Nanobody mutations against a Nudix hydrolase domain-containing protein

The target is a Nudix hydrolase domain-containing protein from the Parcubacteria group.

Target sequence: MSLRHAAAIIIRDQKVLLIKRSDQEDSEPNKWCAPNETLKEGERPADGVVRGVKEELAMRFTIEKQLLDHAYQEHTTFVFVGTADGDIVPALDEVSEYGWFSYGDAKQLVFAYDYDKVIENLHTLGLIEN

Starting nanobody and first working design, numbered sequentially along the chain: DVQLQASGGGSVQAGGSLRLSCVASQNISIFETMGWYRQVPGSQRERVALIFGESTYYAGSVEGRFTISRDNAKNSIYLQMNNLKPEDSAVYYCRAYRDSIYWGQGTQVTVSS

A model of the two together, with the target as the first chain:
Amino acid sequence: MSLRHAAAIIIRDQKVLLIKRSDQEDSEPNKWCAPNETLKEGERPADGVVRGVKEELAMRFTIEKQLLDHAYQEHTTFVFVGTADGDIVPALDEVSEYGWFSYGDAKQLVFAYDYDKVIENLHTLGLIEN
Amino acid sequence: DVQLQASGGGSVQAGGSLRLSCVASQNISIFETMGWYRQVPGSQRERVALIFGESTYYAGSVEGRFTISRDNAKNSIYLQMNNLKPEDSAVYYCRAYRDSIYWGQGTQVTVSS
């Protein structure tokens, strides 16, 4: 299993798109995170995040900038900010719920994999607000 | 220590324009974000405009009327405010972030009807 992952930060109107992990997930079920994907061996993080958003949400993700990597235990997640086109069609075996969250609303969620630290960084940068 | 000096506020009639400037004591390329916030008494400070990398973000209420820009050679960011409205009246602050958040002194903008 790869220890490398990529996450998509999709921002609209100072809110971020978050997903709730399905109750069928082996790890951290029913917790919130950004759309993310485990990288394949040799896969570039930028390619993996675009693939992951397509597979999880049926959207086309266009990268604008990379943020600091997110570390959780021995795992590294490469984090990208960008835009996404298309209607959201969640892959229900992986994603049970989704929404657009302000910083204040996001702080009330229970996060997988320390993604609350990712949310705090977005607010510190000024990308999302209350 | 980083210092930010904001200027360019003043009084203007509705429909007028103002340009705010913020000069940093250090090379502004070191900051991850720089931006403009505003505050009306009794309210929280709200984000007006933000530069992050090559991208710019605006509050919905100012989009199309305000333009944030930067000039690295002058260590400055600007806020061009066009078609000003009374609801734009506030104290405007510049903000920079790298390892810490830095705020400039406020500059008052007053728009009369």

All structures and outcomes here are computed predictions, plausible but unverified by measurement.

1. Does the Y97F+I101V variant outperform the working design at binding? Prediction: No, it underperforms by a wide margin. In the binder's CDR3, Y97 rests against target T124 and L125, while I101 makes no lasting contact. The variant cannot be placed reliably on the target. Losing the tyrosine hydroxyl may matter, but the paired mutations cannot be judged separately.

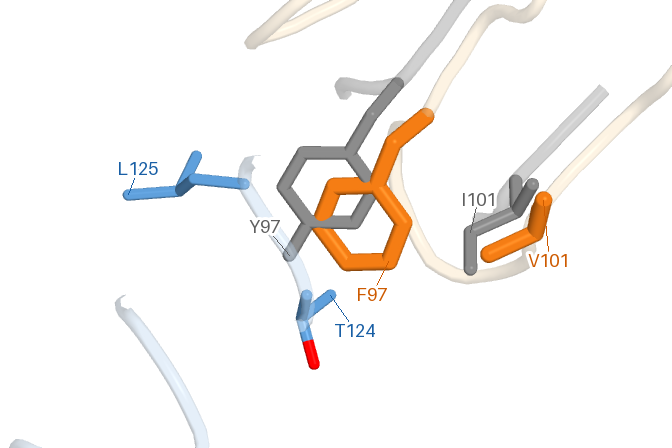
Y97F+I101V near target T124 and L125, with old side chains gray, new ones orange and target residues blue. Here and below, any dashes link polar atoms that lie close in one sampled model; the text counts only contacts that most of the models share.

2. Would Y97M leave the nanobody binding any differently from the working design? Prediction: Yes, far more weakly. Methionine puts a flexible chain in place of the ring lying against the target's helical T124 and L125, and no convincing binding arrangement emerges. This suggests that hydrophobicity alone cannot stand in for tyrosine here.

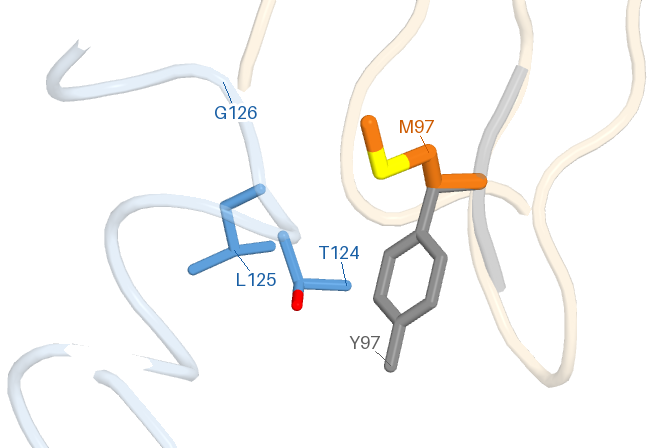
Y97M laid onto the earlier design's pose, beside target T124, L125 and G126.

3. Is the nanobody a worse binder after F52Q than the working design is? Prediction: Yes, it binds much worse. F52, in CDR2, nestles among target K65, L67, V81 and L127. With glutamine, the binder's placement becomes uncertain, probably because a polar amide suits this largely hydrophobic patch poorly.

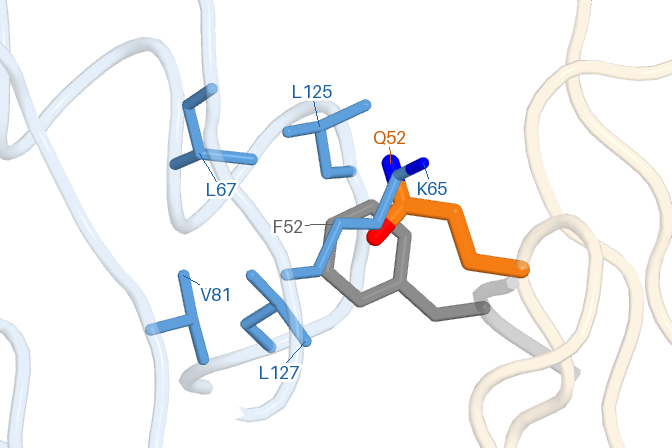
F52Q with target K65, L67, V81 and L127.

4. How does L50S+G53D affect the binder compared with the working design? Prediction: It probably underperforms badly. In CDR2, L50 lies against target G126 and L127, and G53 only grazes target K65. The variant has no dependable fit. Losing leucine's nonpolar bulk, replacing flexible glycine with a charged residue, or both could be responsible.

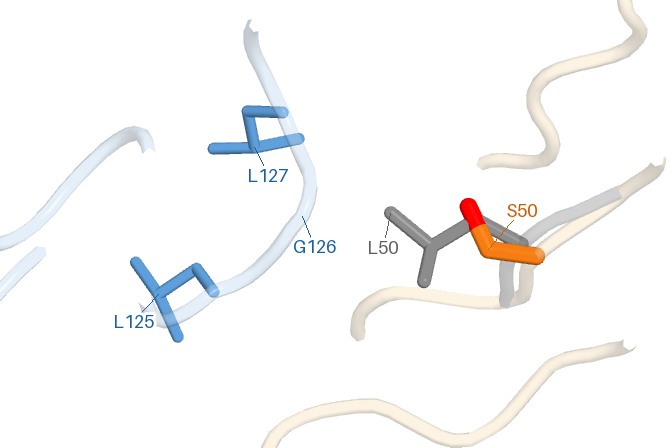
L50S laid onto the earlier design's pose, beside target L125, G126 and L127.

5. Does T33S leave the binder's affinity unchanged? Prediction: No, affinity increases. T33, in CDR1, touches target L125 and hydrogen-bonds to its backbone. Serine keeps the bond but gives up the packing, while binder F52 gains contact with L125. Removing the methyl group may let the neighbouring surfaces settle together. T33S enters the working design.

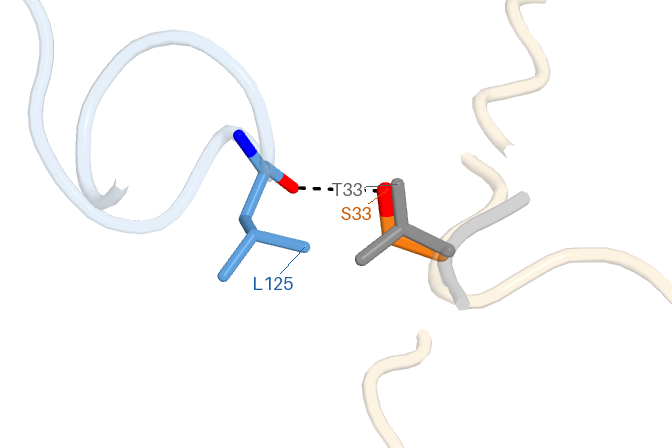
T33S beside target L125.

6. Does L50I disrupt the binder's association with the target? Prediction: Yes, association weakens. Isoleucine still meets target G126 but no longer reaches L127, and binder Y37 loses its hydrogen bond to target E129. New packing of binder R47 against target G126, and a bond from the binder's Y58 backbone to target Q14, apparently do not compensate. Branching nearer the backbone seems to fit less well.

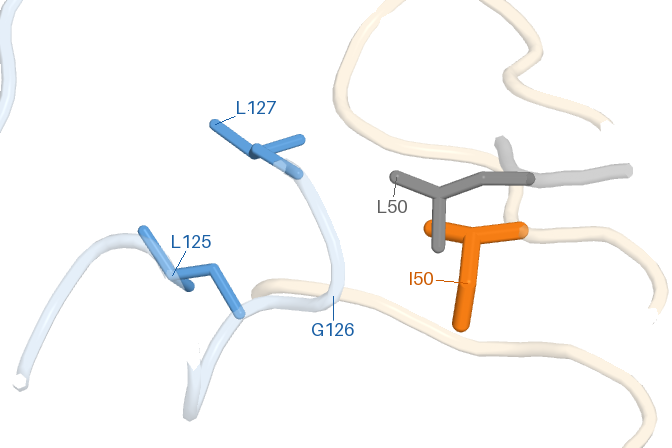
L50I with target L125, G126 and L127.

7. Does the F52Y variant outperform the working design at binding? Prediction: No, it falls far behind. Binder F52 now contacts target K65, L67, V81, L125 and L127, whereas tyrosine leaves the complex poorly defined. Its added hydroxyl may be too polar, or simply too much bulk, for this patch.

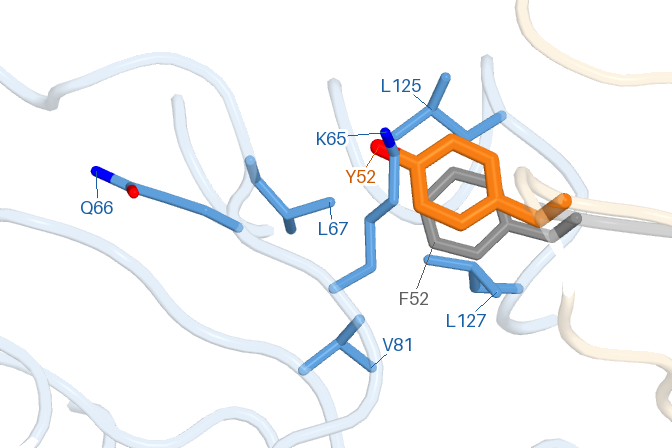
F52Y with target K65, L67, V81, L125 and L127.

8. Would F52E+G53W change how the working design binds? Prediction: Yes, it binds far more weakly. A charge replaces the ring on the target's hydrophobic patch, and a large indole replaces the glycine skimming target K65. No reliable complex results. Burying a carboxylate or crowding CDR2 could each explain this.

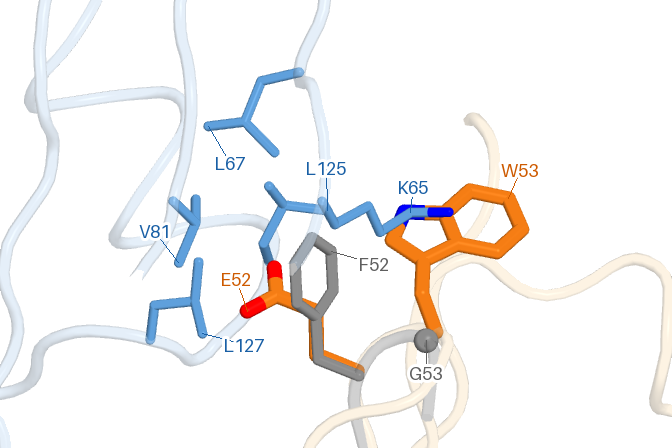
F52E+G53W laid onto the earlier design's pose, with target K65, L67, V81, L125 and L127.

9. Is the nanobody a worse binder after F52L than the working design is? Prediction: No, it binds better. Leucine retains target K65 and L127 but gives up L67, V81 and L125, and binder R47 loses a hydrogen bond to target Q14. These losses do not explain the gain, though a smaller nonpolar side chain may sit more comfortably. F52L is carried forward.

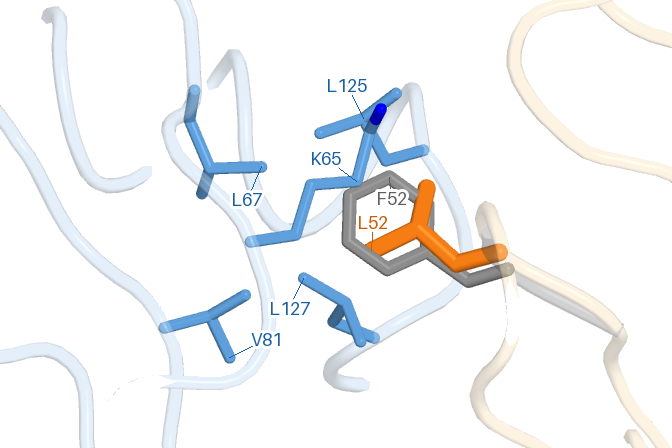
F52L with target K65, L67, V81, L125 and L127.

10. How does I28T+R98S affect the binder compared with the working design? Prediction: It probably outperforms it. The mutations remove a hydrophobic side chain from CDR1 and a positive charge from CDR3, and neither position steadily touches the target before or after. The backbone of binder R47 gains a hydrogen bond to target Q14, so the benefit may be indirect. Neither mutation can be credited alone, and both are kept.

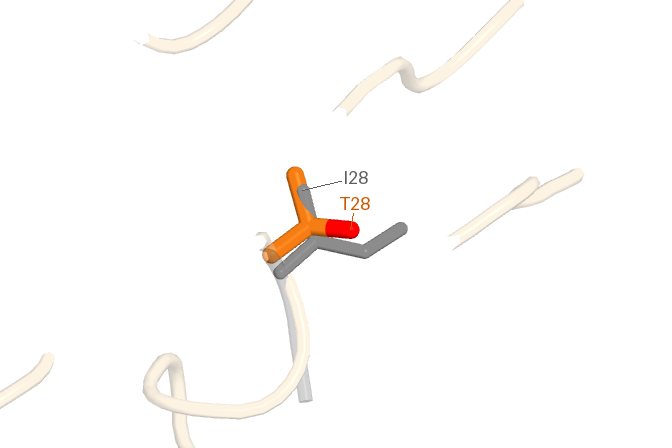
I28T, with no target residue near enough to draw.

11. Does L50V leave the binder's affinity intact? Prediction: No, affinity drops sharply. Valine touches target G126 but misses L127. Binder Y37 loses both its hydrogen bond and its packing with target E129, and binder R47 loses its backbone bond to target Q14, although binder L52 picks up target L67 and L125. As with isoleucine, losing leucine's reach appears to unsettle nearby framework contacts.

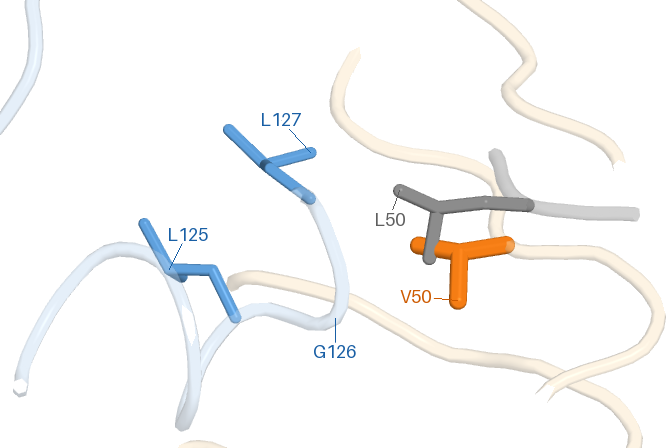
L50V with target L125, G126 and L127.

12. Does L50F disrupt the binder's association with the target? Prediction: Yes, severely. Leucine fits against target G126 and L127, but with phenylalanine the binder finds no well-defined position. The ring is nonpolar too, so its size and rigid shape are the likelier problem.

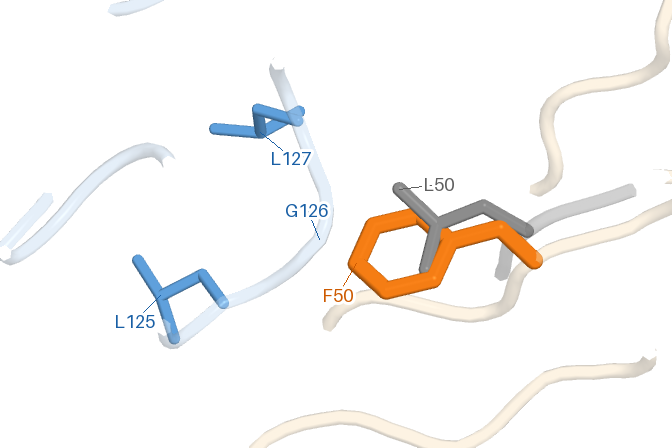
L50F with target L125, G126 and L127.

13. Does the L50S variant outperform the working design at binding? Prediction: No, it does much worse. Even without G53D, serine leaves the binder's placement in doubt. It is presumably too short and polar to cover target G126 and L127 as leucine does.

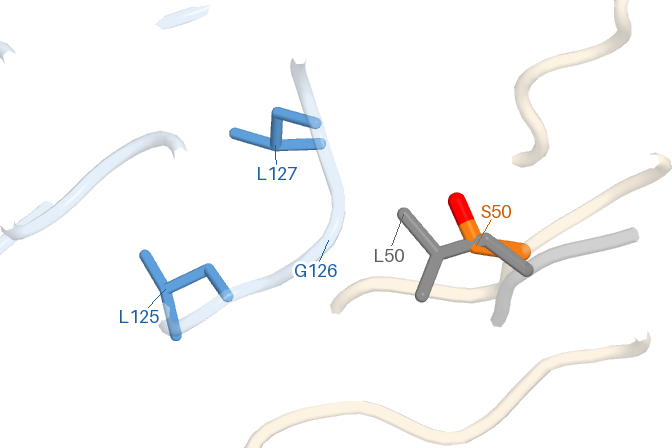
L50S with target L125, G126 and L127.

14. Would Y57K+R95Y leave the nanobody binding any differently from the working design? Prediction: Yes, much more weakly. Y57, in CDR2, hydrogen-bonds to target E64 and leans on L127, while R95, in CDR3, bonds to the backbone of target T124. The variant yields no trustworthy arrangement. Lysine lacks the ring and tyrosine lacks arginine's flexible, charged reach, so either change could be at fault.

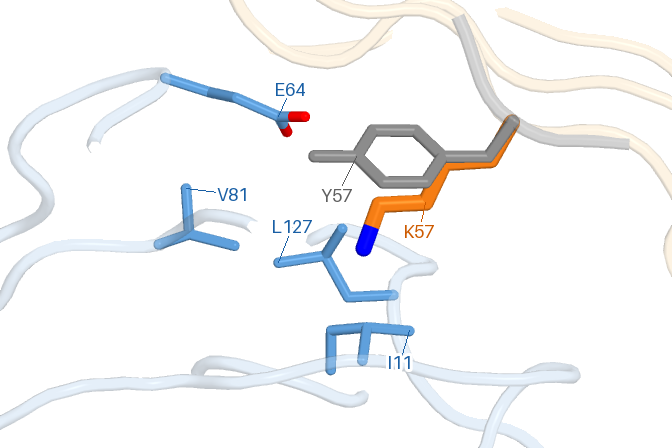
Y57K laid onto the earlier design's pose, with target I11, E64, V81 and L127.

15. Is the nanobody a worse binder after R95K than the working design is? Prediction: No, it binds about the same. Lysine preserves arginine's hydrogen bond to the backbone of target T124, suggesting that either long, positively charged donor serves. The working design keeps R95.

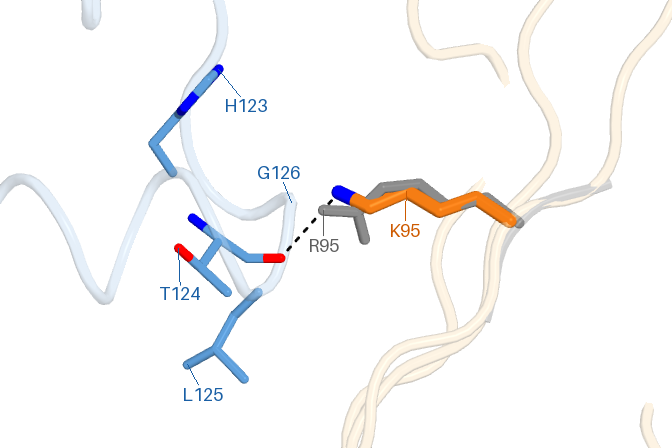
R95K with target H123, T124, L125 and G126.

16. How does E32P+S98Y affect the binder compared with the working design? Prediction: It probably underperforms by a large margin. E32, in CDR1, rests on target L125, and proline loses that contact, though binder L52 gains one with L125. Position 98 has no stable target contact as serine or tyrosine. Proline may also distort CDR1, but its effect is not isolated from that of S98Y.

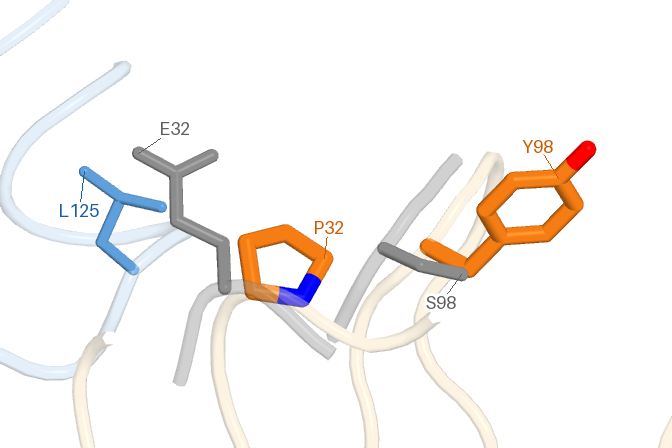
E32P+S98Y with target L125.

The best design overall carries I28T+T33S+F52L+R98S. It is predicted to bind far better than the starting nanobody, with a confidently modelled interface.

Final sequence: DVQLQASGGGSVQAGGSLRLSCVASQNTSIFESMGWYRQVPGSQRERVALILGESTYYAGSVEGRFTISRDNAKNSIYLQMNNLKPEDSAVYYCRAYSDSIYWGQGTQVTVSS

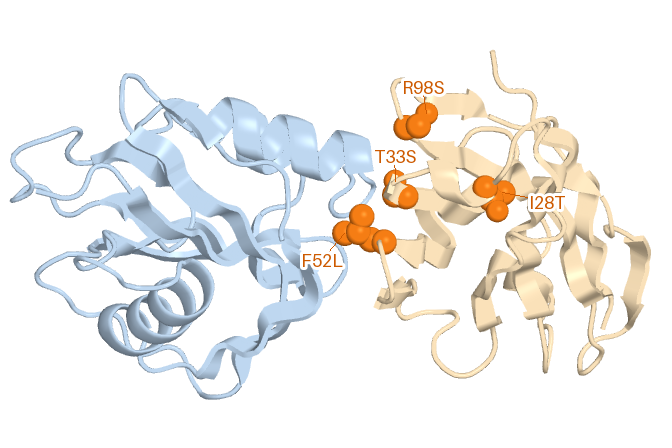
The whole final complex, with the target pale blue, the binder pale orange and side chains that differ from the start as orange spheres.

What does this target want from a binder? The predictions favor one that grips target T124 through L127, where a helix gives way to a loop, by combining hydrogen bonds to the backbone with closely fitted nonpolar packing. In the binder, they favor leucine at 50 against target G126 and L127, and leucine at 52 against target K65 and L127. A small hydroxyl side chain at 33, preferably serine, and arginine or lysine at 95 bond to the backbone of target L125 and T124 respectively. Binder Y97 covers those same residues, and binder E32 adds contact with L125.

Around this core, binder Y57 meets target E64 and L127. The framework's Y37 meets target E129, and its R47 meets target Q14, G126 and E129, though neither framework position is varied. Away from the contacts, binder T28 and S98 are favored as a pair.

The predictions argue against beta-branched, aromatic or small polar residues at 50, polar groups at 52, and methionine at 97. They also disfavor Y97F+I101V, F52E+G53W, Y57K+R95Y and E32P+S98Y, without showing which member of each pair does the harm. At 50 and 52, a nonpolar side chain of suitable shape appears to count for more than a larger one.